# Reshaping a nanobody against an Oceanicaulis response regulator

The surface this nanobody covers is a mostly helical patch on a response regulator from an unclassified Oceanicaulis, where greasy side chains lie between charged ones. All structures and outcomes here come from computer prediction and scoring of the interface, not from measurement.

Target, possibly one domain of the protein: MTQSILFVEDDATDRMFLKLSLDDSNLDVEASYCEDGVQALEYLRSHEPPDLIVTDLSMPGMDGVELTQTLKSDESYCGIPVLMLSTSNNRSDVRRFYGKAGNAYIRKPDSPDGYQMVLSEISRFWFSVAESGA

Starting nanobody: EVQLVESGGGLVQTGGSLRLSCTASGSISRFRIMGWYRQVPGTQYELVAGITRRGSLDYEDSVKGRFTISRDNAKNTLYLQMNSLKPEDTGMYYCAGLPRGSYEYSWGQGTQVTVSS

Predicted structure:
């Protein structure tokens, strides 16, 4: 059963690390990529909802916390798990995200192998262990 | 270790085109990921375009639709076709890649691209 992930990431290097990590994995995942929160909302209106959304915090226009709030307030999308993948471990940023019903805040790794580990762990938990509303 | 050598840089007018080449001293298929990076004066390196061993690719937003990354495994060469060049594209362009079994990128020496108005 193929699961779908929408990544919202404005940095090309980080998007390439995500793509590399999926290419190197045995995960049966279909990935889509958006570069900011506005693009993500446009994508969601024109495509089948993903099983999981992974967003960066700092993005131009609508940031990751604003995107999370928008998604969690929408009946069509509120059941989809939203994870933050961010370089920031600032307690204020973490609390803001969880305060908007974000599902998990994850610190961005600094290597391709780190990204592979993160993708493996979030896929195993959210697709095999956790029950989601997606 | 695998060495990377860039060529194809130069001076070009706004709106012009250049094709960069990056030739590897060994098999290019050894790289899990390869890319073109650029440094404009006073800035950090930024990824311009990247490609994984399996062919997944991406571009920095400012070059989308103008630049095309490609590779020729038989020639052990990575290419960057740069069209509709702008003065903002001026900088030193580096070929880089992460070899299988390595924790560190291999970097070329760079090739200068200068776009005049």
């Amino acid at each position: 059963m193929t699961q779908s992930i929408l990544f919202v990431e404005d940095d090309a290097t980080d998007r390439m690390f995500l793509k590399l990590s999926l290419d190197d994995s045995n995960l049966d995942v279909e990935a889509s990529y958006c570069e900011d929160g506005v693009q993500a909302l446009e994508y969601l209106r024109s495509h089948e909802p993903p099983d999981l959304i992974v967003t960066d915090l700092s993005m131009p226009g609508m940031d990751g916390v604003e995107l999370t709030q928008t998604l969690k307030s929408d009946e069509s999308y509120c059941g989809i798990p939203v994870l933050m993948l961010s370089t920031s471990n600032n307690r204020s940023d973490v609390r803001r995200f969880y305060g908007k019903a974000g599902n998990a805040y994850i610190r961005k790794p600094d290597s391709p192998d780190g990204y592979q580990m993160v993708l493996s762990e979030i896929s195993r938990f959210w697709f095999s262990v956790a029950e989601s509303g997606a | 270790e695998v060495q990377l050598v860039e060529s194809g840089g130069g001076l070009v007018q706004t709106g012009g085109s250049l094709r960069l080449s990056c030739t590897a001293s060994g098999s290019i298929s050894r790289f899990r990921i390869m890319g073109w990076y650029r440094q404009v004066p006073g800035t950090q390196y930024e990824l311009v375009a990247g490609i994984t061993r399996r062919g997944s690719l991406d571009y920095e937003d400012s070059v989308k639709g103008r630049f095309t990354i490609s590779r020729d495994n038989a020639k052990n060469t990575l290419y960057l076709q740069m069209n509709s060049l702008k003065p903002e594209d001026t900088g030193m362009y580096y070929c880089a890649g992460l070899p299988r079994g390595s924790y560190e990128y291999s970097w070329g020496q760079g090739t200068q691209v200068t776009v005049s108005s």

Numbering is sequential along each chain and follows no antibody scheme. The target's M16 and L20 form the greasy middle, with basic R15 and K19 toward one end and acidic D23, D24 and D113 toward the other. The binder meets them with its CDR loops and some framework. Each design alters the working design, the best so far, which begins as the starting nanobody.

## Design 1: I51K/D58E

Problem: In the binder's CDR2, I51 grazes target M16, while D58 lies against target R15 and M16 and forms salt bridges with R15 and K19. What do lysine and a longer acid do?

Solution: The design ranks far lower, with no reliable binding arrangement. Glutamate keeps the charge but may overreach, or lysine may disturb the loop.

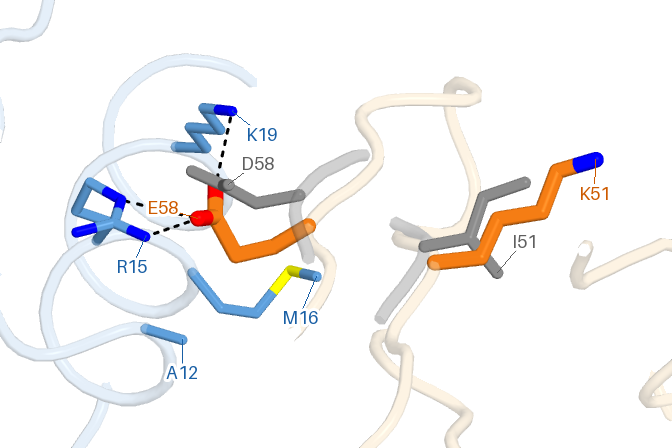
I51K/D58E near target R15, M16 and K19, with old side chains gray, new ones orange and target residues blue. Each close-up shows one of several predicted models, with close polar atoms joined by dashes; a bond that most other predictions lack is treated as absent in the text.

## Design 2: I33F/T52N

Problem: Binder I33, in CDR1, rests on target M16 and L20. Binder T52, in CDR2, touches target L20 and hydrogen-bonds to D23. How do phenylalanine and asparagine fare?

Solution: Predicted affinity decreases sharply, and the binder's placement is uncertain. The rigid ring may crowd the helix, and asparagine offers L20 little greasy surface.

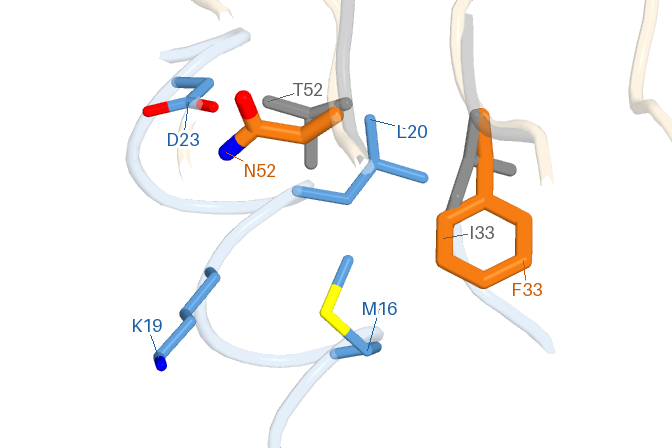
I33F/T52N laid onto the earlier pose, near target M16, L20 and D23.

## Design 3: L57F/D58N

Problem: Binder L57, in CDR2, hydrogen-bonds to target K19 through its backbone, and D58 pairs with target R15 and K19. What follows from a ring and an amide?

Solution: The predicted effect is strongly negative, leaving no trustworthy complex. Asparagine resembles aspartate in size but cannot form salt bridges, a likely cost, though phenylalanine may contribute.

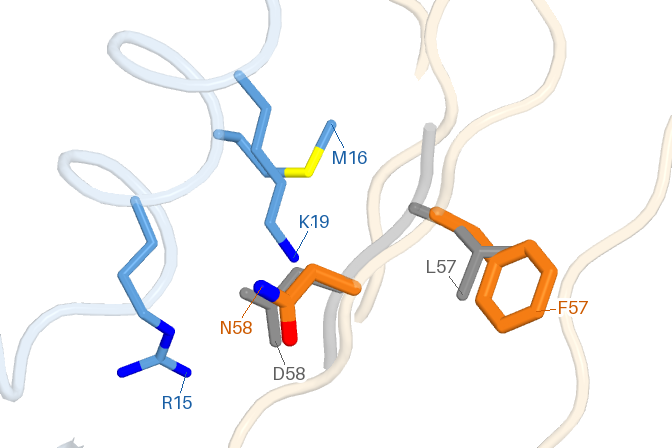
L57F/D58N laid onto the earlier pose, near target R15, M16 and K19.

## Design 4: D58L/L98K

Problem: Binder D58 bridges target R15 and K19, and L98, in CDR3, just brushes target P112. What happens with leucine and lysine?

Solution: This design is far inferior by the score and finds no convincing position. Leucine probably leaves two positive charges without their partner, while proline offers lysine no countercharge.

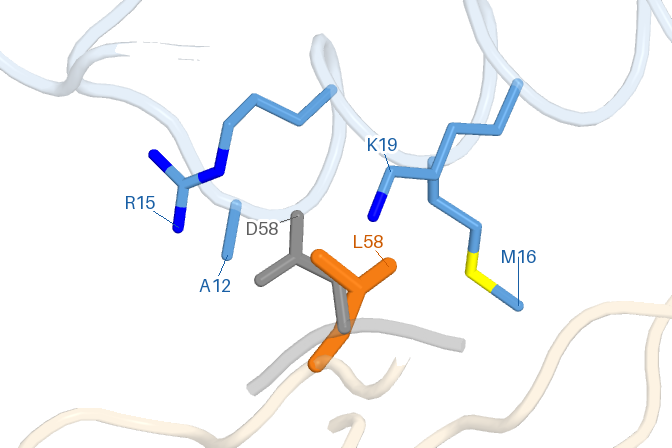
D58L beside target R15, M16 and K19.

## Design 5: R32L/D58G

Problem: Binder R32, in CDR1, forms salt bridges with target D24 and D113, as D58 does with target R15 and K19. What if both become neutral?

Solution: The design ranks much lower, and its docking is unresolved. Charge pairs disappear at both ends of the patch, which may leave little to orient the binder.

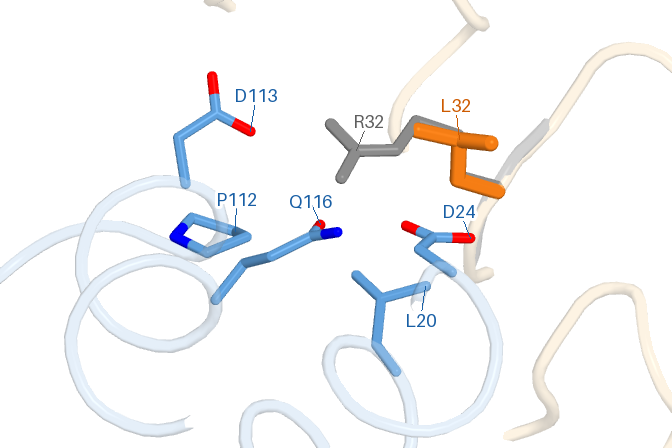
R32L laid onto the earlier pose, near target L20, D24 and D113.

## Design 6: R32L/L98Y

Problem: Binder R32 pairs with target D24 and D113, and L98 lightly meets target P112. How do leucine and tyrosine perform together?

Solution: Predicted affinity decreases greatly, and the binder shifts. Its L32 touches target P112 and D113, while Y98 lies against target S111 and P112 and hydrogen-bonds to the D110 backbone. Binder I33 trades target M16 for F17 and P112, T52 moves its hydrogen bond from target D23 to D24, and L47 leaves target A12. The new contacts apparently fail to repay the lost ones.

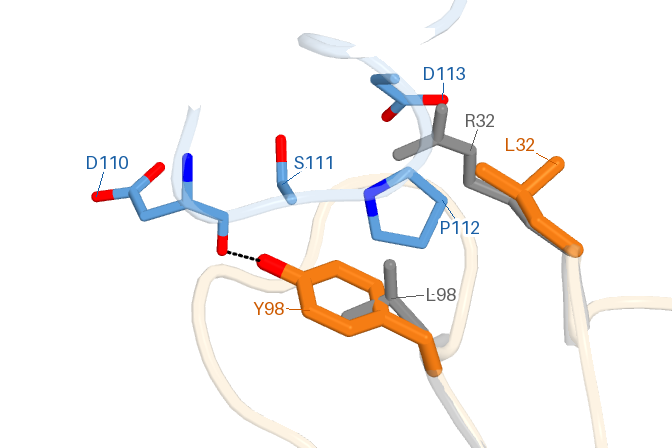
R32L/L98Y near target D110, S111, P112 and D113, with the old binder laid onto the new pose.

## Design 7: G50S/S56Q

Problem: In the binder's CDR2, G50 skims target M16, and S56 touches target K19 and hydrogen-bonds to D23. What do larger polar residues bring?

Solution: The predicted effect is heavily negative, with no dependable placement. The loop may lie too close to the helix to accept extra atoms.

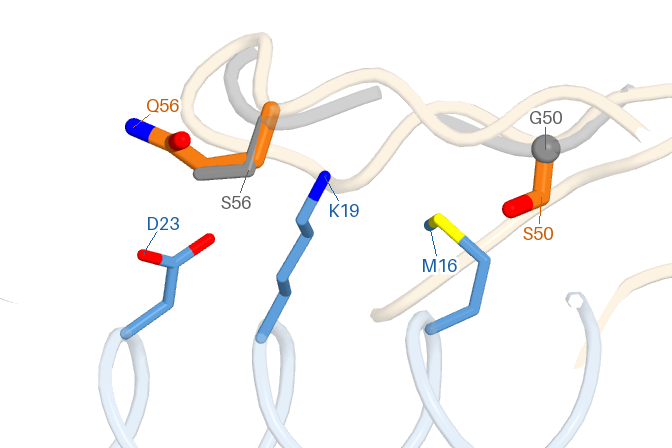
G50S/S56Q laid onto the earlier pose, near target M16, K19 and D23.

## Design 8: L98Y/Y103R

Problem: In the binder's CDR3, L98 and Y103 only graze target P112 and D113, respectively. What comes of tyrosine and arginine?

Solution: The design ranks far lower. Binder Y98 meets target F17 and P112, R103 merely brushes target D110, and R32 gains a hydrogen bond to target Q116. The binder shifts, pulling S56 and L57 off target K19 and L47 off target A12. Both L98Y designs move, suggesting that the ring displaces the binder.

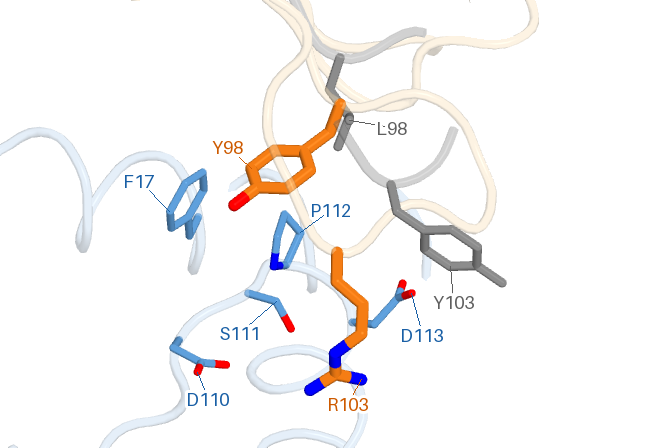
L98Y/Y103R near target F17, D110, P112 and D113.

## Design 9: T52V/L98I

Problem: Binder T52 touches target L20 and hydrogen-bonds to D23, while L98 skims target P112. What do valine and isoleucine do?

Solution: Predicted affinity increases, and this becomes the working design. Binder V52 nestles against target K19, L20 and D23, and I98 settles onto target P112. Binder T52 and S56 lose their hydrogen bonds to target D23, but the backbones of R53 and R54 now supply others, and Y103 closes on target D113. Better fit without added bulk probably helps, though neither change is tested alone.

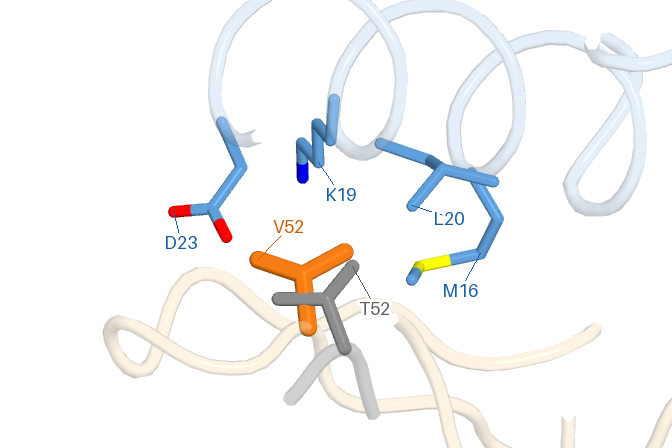
T52V among target M16, K19, L20 and D23.

## Design 10: R32N/R54G

Problem: Binder R32 pairs with target D24 and D113. R54, in CDR2, holds target D23 through a salt bridge, hydrogen bonds and close contact. What if both arginines go?

Solution: The design is inferior by the score. The binder shifts, with N32 against target L20 and G54 scarcely reaching target D23. Binder V52 and R53 also lose their hold on D23. Fresh contacts with target M16, F17 and L20 seem not to replace the charge pairs.

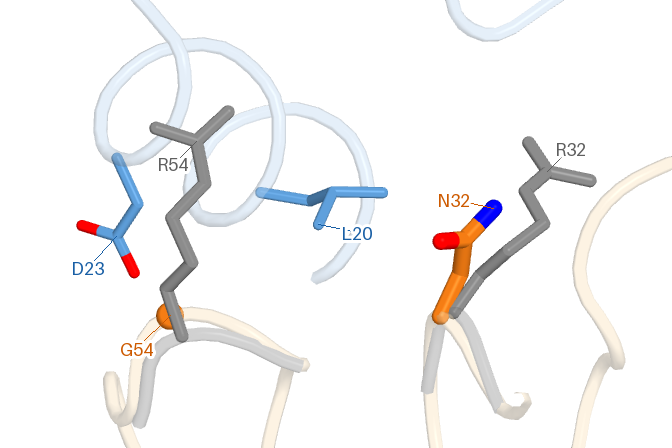
R32N/R54G near target L20 and D23, with the old binder laid onto the new pose.

## Design 11: R54G/Y105L

Problem: Binder R54 grips target D23, and Y105, in CDR3, grazes target F17. How do glycine and leucine compare?

Solution: Predicted affinity decreases steeply, and no credible arrangement emerges. Losing the salt bridge may matter, but R54G does less harm in design 10, so the partner change probably counts too.

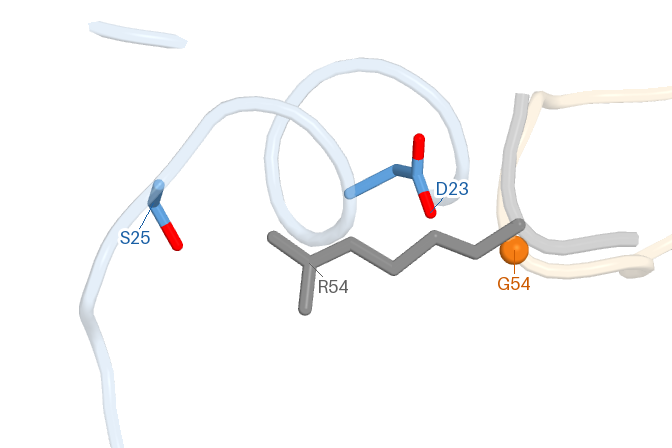
R54G laid onto the earlier pose, near target D23 and S25.

## Design 12: R32N/S56M

Problem: Binder R32 bridges target D24 and D113, and S56 rests against target K19. What do asparagine and methionine offer?

Solution: The design ranks much lower and cannot be placed with confidence. Asparagine gives up the charge, and methionine, like glutamine earlier, may be too long for position 56.

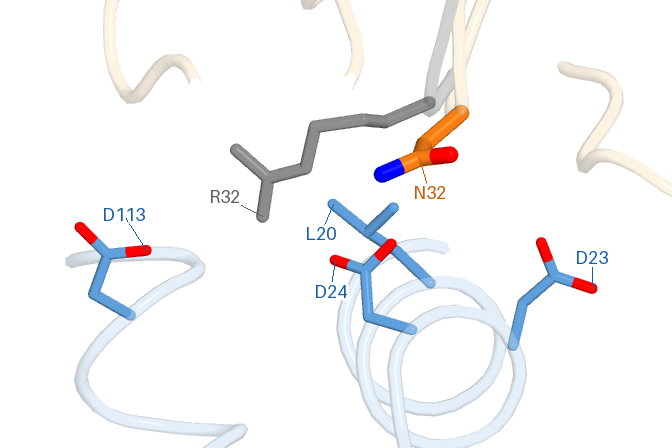
R32N laid onto the earlier pose, near target L20, D24 and D113.

## Design 13: R32L/D58R

Problem: Binder R32 pairs with target D24 and D113. Binder D58 pairs with target R15 and K19 but also lies near acidic E35. What follows from neutralizing one and reversing the other?

Solution: The predicted effect is strongly negative, and the complex is ill-defined. Arginine at 58 could suit target E35, but repulsion from R15 and K19 likely outweighs that, and the bridges from 32 are gone too.

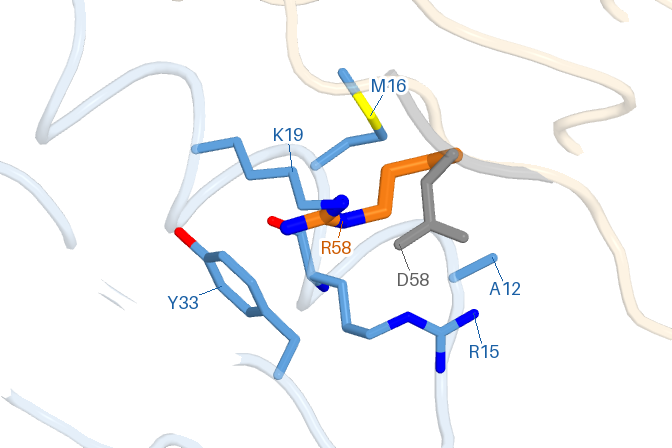
R32L/D58R laid onto the earlier pose, showing D58R near target R15, M16 and K19.

## Design 14: V52W/Y105V

Problem: Binder V52 sits against target K19, L20 and D23, and Y105 brushes target F17. What if the first grows and the second shrinks?

Solution: The design is far inferior by the score, with no settled binding mode. Tryptophan probably overfills valine's space, although losing the tyrosine could also hurt.

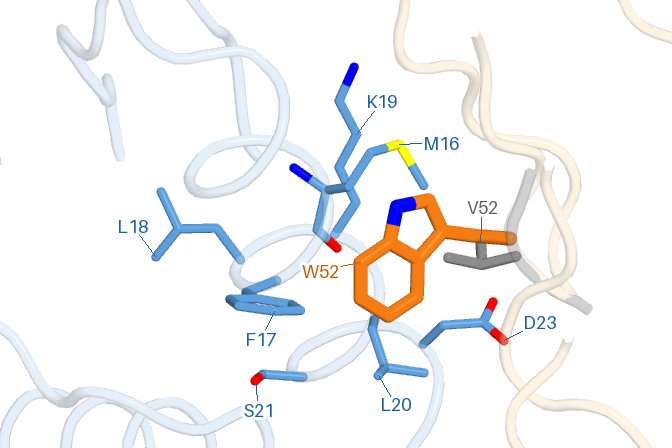
V52W laid onto the earlier pose, near target K19, L20 and D23.

## Design 15: R32H/R54P

Problem: Binder R32 and R54 engage target D24, D113 and D23. How do histidine and proline serve in their places?

Solution: Predicted affinity decreases greatly, and the docking is unreliable. Histidine is shorter and mostly neutral, while proline lacks both the charge and a backbone NH, so the acids likely lose their partners.

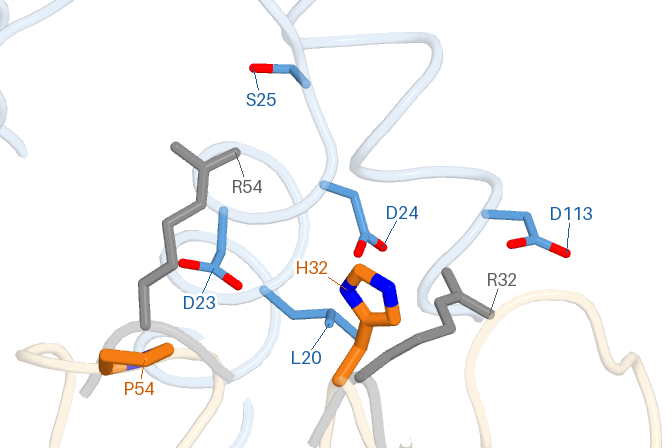
R32H/R54P laid onto the earlier pose, near target D23, D24 and D113.

## Design 16: R32Y/Y103L

Problem: Binder R32 bridges target D24 and D113, and Y103 leans on D113. What do tyrosine and leucine achieve?

Solution: The design ranks far lower, without a clear position on the target. Tyrosine cannot replace arginine's charge, and leucine may cover too little surface.

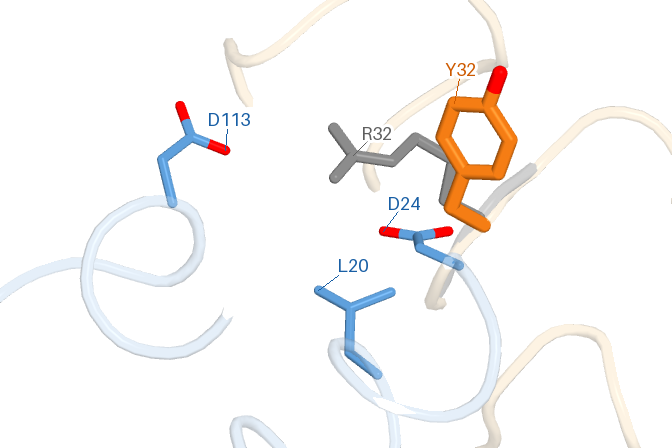
R32Y laid onto the earlier pose, near target L20, D24 and D113.

## Design 17: I33M/Y103W

Problem: Binder I33 rests on target M16 and L20, and Y103 on target D113. What happens with methionine and tryptophan?

Solution: The design ranks higher and becomes the working design. Binder M33 keeps both contacts, while W103 spans target L20, P112, D113 and Q116. Binder R32 loses its bridge to target D113 but keeps D24. The broader ring plausibly drives the gain, though methionine's share is unknown.

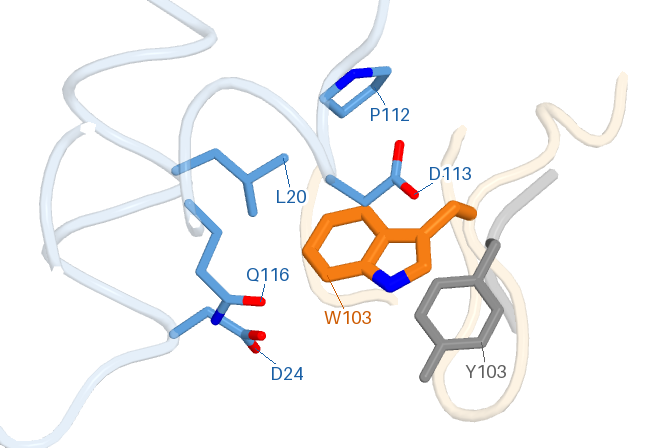
Y103W among target L20, P112, D113 and Q116.

## What this target wants

The best design carries I33M/T52V/L98I/Y103W. It ranks far higher than the start, and its interface is predicted with confidence.

Final nanobody: EVQLVESGGGLVQTGGSLRLSCTASGSISRFRMMGWYRQVPGTQYELVAGIVRRGSLDYEDSVKGRFTISRDNAKNTLYLQMNSLKPEDTGMYYCAGIPRGSWEYSWGQGTQVTVSS

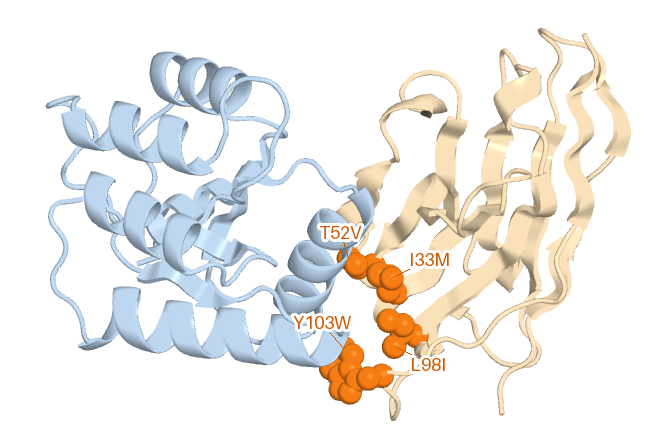
The whole final complex, with the target pale blue, the binder pale orange and the changed side chains as orange spheres.

The predictions favor complementary charges around a nonpolar center. Binder D58 faces target R15 and K19, R54 holds target D23, and R32 pairs with target D24. Every design replacing one of these ranks lower, though always with a second change present. The binder's CDR2 backbone adds hydrogen bonds to target R15, K19 and D23.

Between the charges, the predictions favor flexible methionine at binder position 33 over target M16 and L20, compact valine at 52, isoleucine at 98 against target P112, and broad tryptophan at 103. They argue against rings at binder positions 33, 52 and 98, larger residues at 50 and 56, and giving up the charge pairs, even where a shifted binder finds new contacts.